Client: A lone tryptophan sits at the site I care about, where a helix lies beside strands in protein TonB from Kordiimonas. I have a 67-residue minibinder for it.

Target: MKLSTALKSALVAATALFAISSQATAADTMKSWQQALLRAVSQNQSYPRAALMREIEGKAKVRLIVAADGTITAHEVIEATGNDLLDREIPKLVAKLNPLPALPEGQTDMRIVLPLEWALQ

Starting binder: MSLREKIRRAARRYRDSPVAAILRAAASTPGGSDEEMLFYIQYNYLYLLEDNPEARRAFREVKRELQ

Predicted structure:
Amino acid sequence: MKLSTALKSALVAATALFAISSQATAADTMKSWQQALLRAVSQNQSYPRAALMREIEGKAKVRLIVAADGTITAHEVIEATGNDLLDREIPKLVAKLNPLPALPEGQTDMRIVLPLEWALQ
Amino acid sequence: MSLREKIRRAARRYRDSPVAAILRAAASTPGGSDEEMLFYIQYNYLYLLEDNPEARRAFREVKRELQ
């Protein structure tokens, strides 16, 4: 039961549909890569127990520098949550995401802004 | 008109849609390039709003405006 929430069926289903088509354009290929990133975040993001027990929520923005082979070579916290319990999770998550899938063919290094959120339902 | 300005204008036009918050957040990213802002918009749409029919409709119109 524990993995069903992390697997969020919509994320997995979207990835499978895209892979089944196997006929990718540049836009479709980048969209497929975005979906893979979304899944990786969902699978690796943790809600620290101390923050969860205190019902601390937050949003962050992190810039990632991604090499063509998918390696995350650098990150910059553009907007921190402002809570140390959550903000400490950012570098841990980035380490777990590394490496991402290779960028679509023809793509050089890419800068992206990744939104992160810790929210209670 | 710059992409950032187009995004802000779209956010005002669609202020009653959840897509507006995504557009404002994209445009407010310091030092964000056009590619970063477009990636951010698409990623947030996939994550937060794809299952909302009204948001899908607004997002299609916004994509047309930003081309």

How do they meet?

Consultant: All structures and binding outcomes here are computed, not measured. The binder's third helix supplies most of the interface. Its F39 nestles against that tryptophan, target W33, its Y40 and Y43 cover neighbouring hydrophobic surface, and its E36 forms salt bridges with target R63 and R111. We'll compare each mutant with the baseline, the best design so far.

Client: Binder L46 rests against target Q34. Is predicted binding enhanced by L46→R?

Consultant: No, it is greatly diminished. The mutant has no reliable bound arrangement, so there are no new contacts to describe. A charged side chain may be a poor substitute for leucine's nonpolar packing against the target helix.

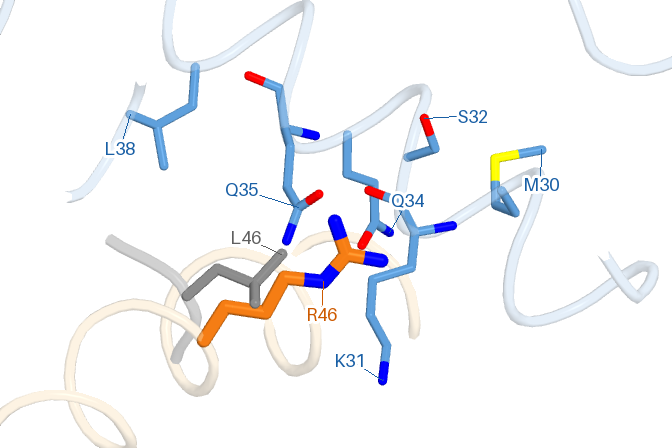
L46→R overlaid on the baseline pose near target K31, Q34 and L38, with the old side chain gray, the new one orange and target residues blue. Only one of the repeated predictions is pictured each time, with dashes for its possible hydrogen bonds; some don't hold up in repeat predictions, and the text doesn't count them.

Client: Binder Y47 leans on target L38. What is the expected outcome of Y47→L?

Consultant: Likely much improved, and this becomes the baseline. L47 still meets target L38, while binder L46 gains contact with target K31 and binder E50 forms a salt bridge to that lysine. The smaller leucine plausibly lets this end of the helix settle more snugly.

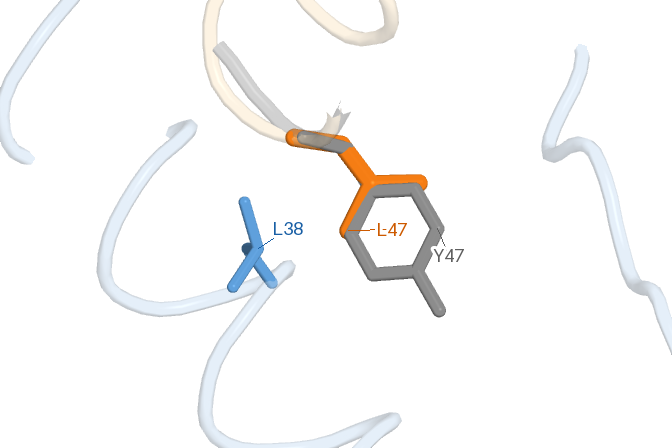
Y47→L beside target L38.

Client: Binder L46 now touches target K31 and Q34. Does L46→Y weaken the interaction?

Consultant: Yes, it is predicted to weaken it sharply. Tyrosine reaches the same residues, but binder Q42 loses a hydrogen bond to target Q34. Accommodating a polar-tipped ring may disturb the local fit.

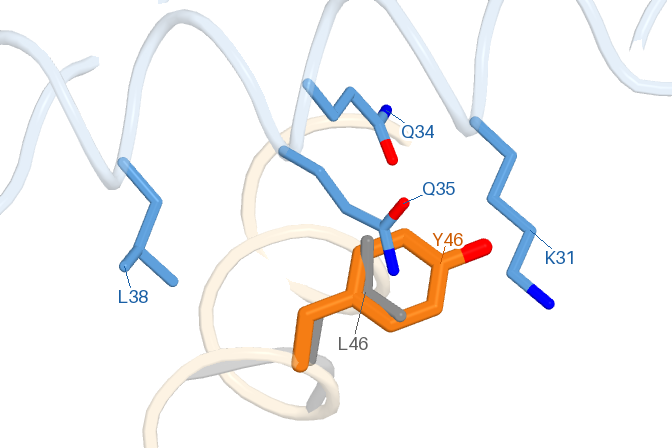
L46→Y with target K31, Q34, Q35 and L38.

Client: Does L46→H, replacing that same leucine against target K31 and Q34, make the binder stickier?

Consultant: No, it is predicted to be far less sticky, and no dependable pose emerges. Histidine, like arginine and tyrosine, brings polar atoms to a spot that seems to prefer plain hydrocarbon.

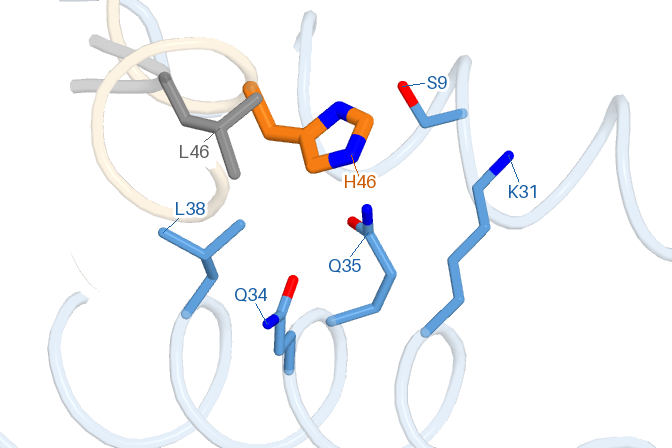
L46→H near target K31, Q34, Q35 and L38.

Client: Binder F39 sits among target M30, W33, Q34, L37, M110 and I112. Does F39→R enhance binding?

Consultant: No, computed binding is severely diminished, and the binder can't be placed with confidence. This largely greasy pocket between helix and strand probably offers little to compensate for burying a charge.

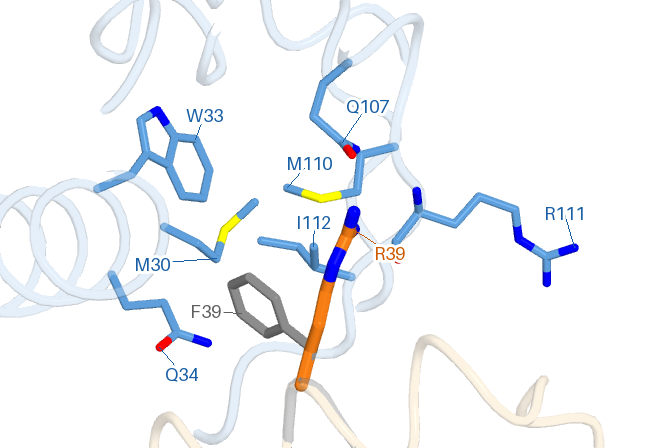
F39→R overlaid on the baseline pose, with target M30, W33, Q34, M110 and I112.

Client: Binder E50, in a loop, pairs with target K31. What should I expect from E50→M?

Consultant: Binding is likely much impaired relative to the baseline. Methionine lies against target L38 instead, the binder shifts, and its F39 loses touch with target M110. The salt bridge may help hold the binder in register, which a neutral side chain apparently cannot do.

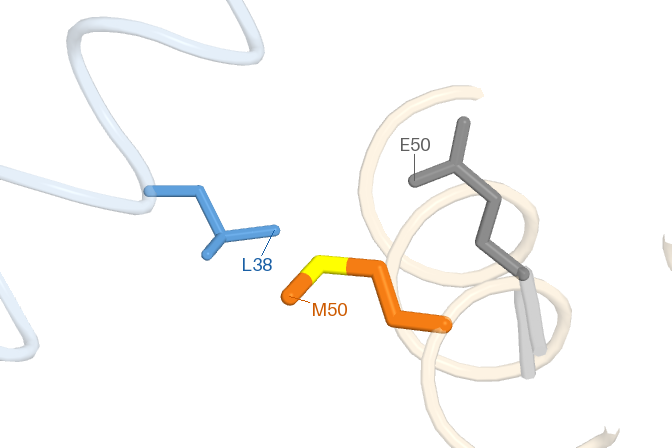
E50→M near target L38, with the previous binder overlaid on the mutant's pose.

Client: Binder G32, in another loop, only grazes target R63. Does G32→L weaken the interaction?

Consultant: No, the modelled interaction tightens, and the change is carried forward. Leucine settles against target V113. Binder T29 gives up its own contact with that valine, and the backbones of binder A25 and P30 lose hydrogen bonds to target K61 and R63, respectively. The new hydrophobic contact may outweigh those losses.

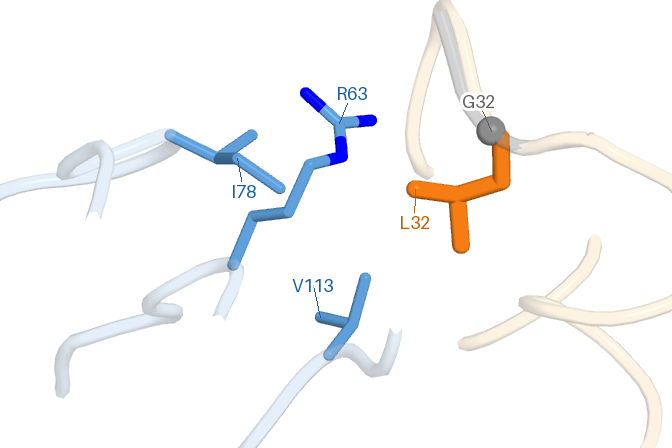
G32→L with target R63, I78 and V113.

Client: Binder F39 occupies the pocket by target W33, and its backbone hydrogen-bonds to target Q34. Does F39→N make the binder stickier?

Consultant: No, much less sticky in the prediction. Asparagine hydrogen-bonds to target Q34 and touches I112, but loses the rest of the pocket. The pose moves, separating binder L32 from target V113 and binder L46 from target Q34. Together with the arginine result, this suggests that the pocket needs a large nonpolar occupant.

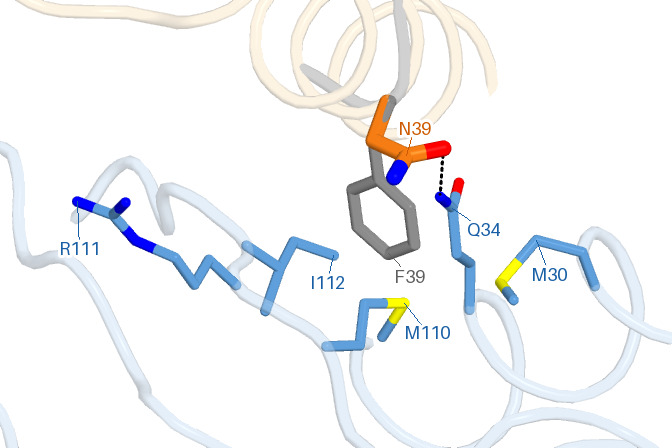
F39→N near target M30, Q34, M110 and I112, with the previous binder overlaid on the mutant's pose.

Client: Binder R12, on the first helix, has no lasting contact with the target. Is binding enhanced by R12→E?

Consultant: No, predicted binding is essentially unaltered, so R12 stays. Glutamate finds no steady partner either, and the charge reversal is probably too distant to matter.

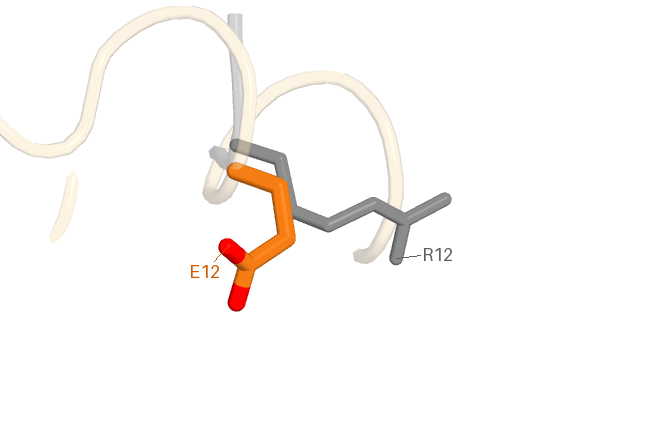
R12→E, with no target residue near enough to draw.

Client: The backbone of binder G31 hydrogen-bonds to target R63. What is the expected result of G31→W?

Consultant: Likely heavily impaired, with no trustworthy placement on the target. Glycine allows backbone angles that other residues resist, so tryptophan may distort this loop, or it may simply be too bulky.

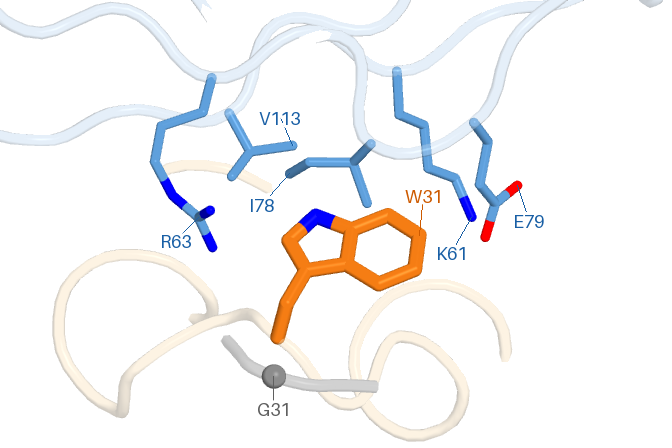
G31→W overlaid on the baseline pose, with target K61, R63, I78, E79 and V113.

Client: Binder D34 is on the third helix but makes no consistent target contact. Does D34→G weaken the interaction?

Consultant: No, the computed interaction is essentially unaffected, and the baseline keeps D34. Glycine doesn't engage the target either. It often destabilizes helices, but may be tolerated this close to the start of one.

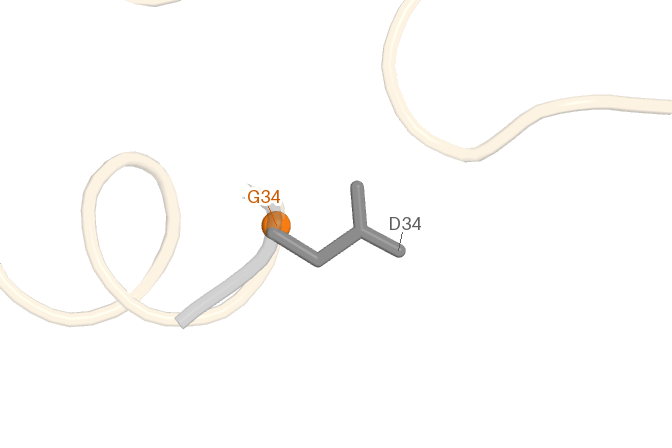
D34→G, with no target residue within drawing range.

Client: Binder A25, on the second helix, just brushes target K61. Does A25→D make the binder stickier?

Consultant: Yes, it is predicted to be stickier, and this is the new baseline. Aspartate forms a salt bridge with target K61. The likely benefit is a polar partner for the lysine's charged tip, which alanine's methyl group cannot provide.

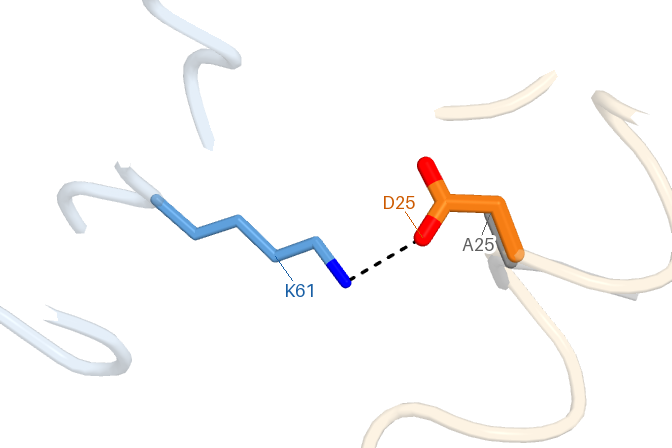
A25→D beside target K61.

Client: Binder P30 makes only glancing contact with target E79. Does P30→H enhance binding?

Consultant: No, modelled binding is about the same, so proline remains. Histidine merely skims target I78. Neither side chain appears to contribute much to the interface.

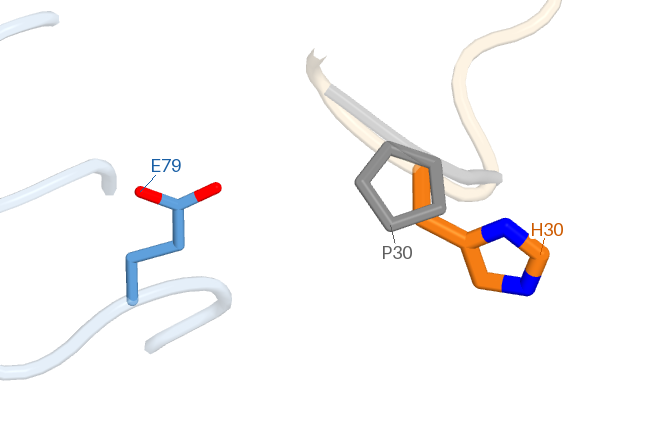
P30→H near target E79.

Client: Binder D25 has that salt bridge to target K61. How is D25→Y expected to fare?

Consultant: Likely far worse than the baseline. The bridge disappears, tyrosine scarcely reaches target K59, and binder F39 loses its backbone hydrogen bond to target Q34. The large ring seems unable to partner K61 and may unsettle the wider fit.

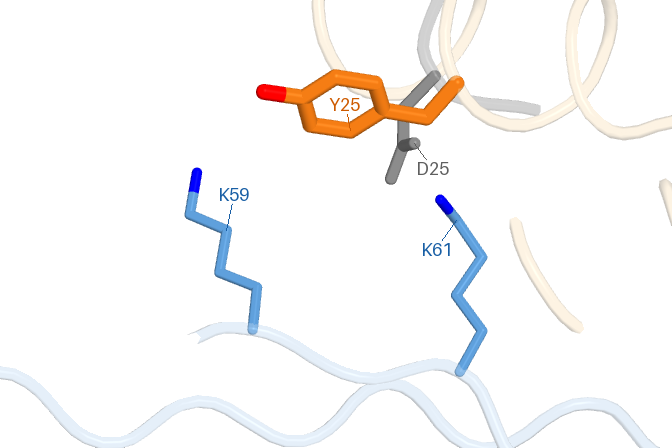
D25→Y with target K59 and K61.

Client: Does D25→S, replacing the same partner of target K61, weaken the interaction?

Consultant: No, the predicted interaction is essentially unaffected, and D25 is retained. Serine hydrogen-bonds to target K61, and binder N44 gains contact with target P115. A short polar side chain may therefore suffice without a negative charge, though the added contact could also be compensating.

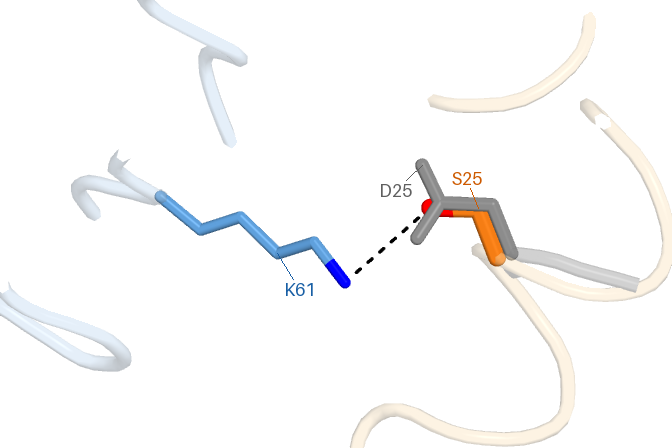
D25→S beside target K61.

Client: Binder L46 still lies against target K31 and Q34. Does L46→F make the binder stickier?

Consultant: No, it is predicted to be about equally sticky, so leucine stays. Phenylalanine keeps both contacts and adds target Q35. Binder E50 trades its salt bridge with target K31 for a hydrogen bond to target Q35. Binder Q42 loses its hydrogen bond to target Q34, and binder K63 approaches the likewise positive target K31. These gains and losses may cancel. Since this ring is tolerated, tyrosine's trouble probably comes from its hydroxyl group.

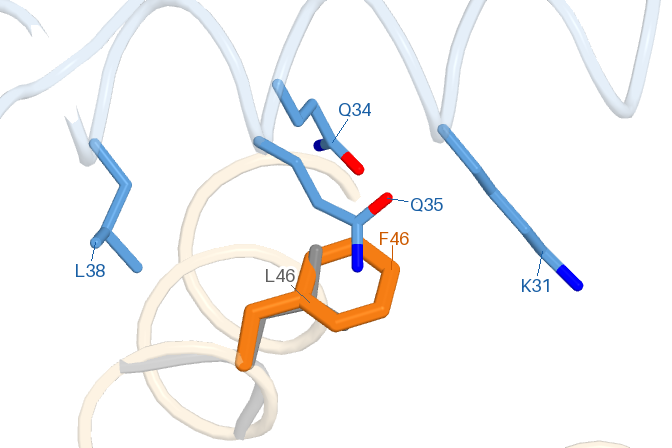
L46→F with target K31, Q34, Q35 and L38.

Client: Which design comes out best overall?

Consultant: The one carrying Y47→L + G32→L + A25→D. Its predicted binding is far better than the starting binder's, and its interface is modelled with confidence.

Its sequence: MSLREKIRRAARRYRDSPVAAILRDAASTPGLSDEEMLFYIQYNYLLLLEDNPEARRAFREVKRELQ

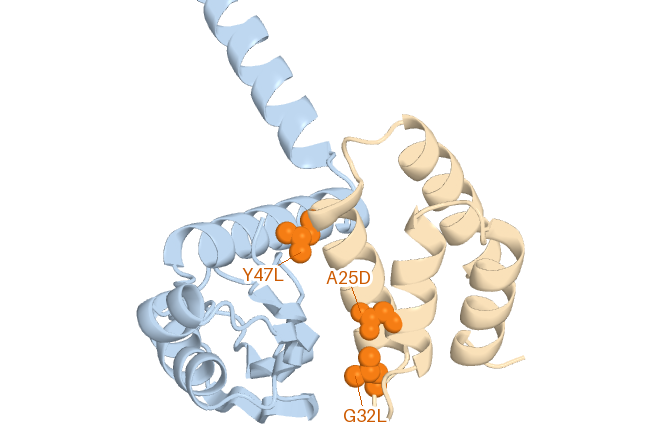
The whole final complex, with the target pale blue, the binder pale orange and the side chains that differ from the start as orange spheres.

Client: So what does this target want from a binder?

Consultant: The predictions favor a hydrophobic helix face bordered by partners for the target's positive charges. At the centre, binder F39 fills the pocket by target W33. Binder Y40 covers target K61, V113 and P115, and binder Y43 covers target L37, L38, L114 and P115, though no mutant tests either tyrosine. Binder position 46 favors a nonpolar leucine or phenylalanine, and 47 favors leucine over tyrosine.

Around the edge, the predictions favor aspartate or serine at binder 25 for target K61, and glutamate at binder 50 for target K31. Binder E36, also untested, pairs with target R63 and R111. The binder loop does best with glycine at 31 and leucine at 32, although that leucine isn't among the final design's main contacts.

On the binder, the changes to avoid are polar or charged groups at 39 and 46, bulky rings at 25 and 31, and methionine in place of E50. The changes at its positions 12, 30 and 34 make little predicted difference.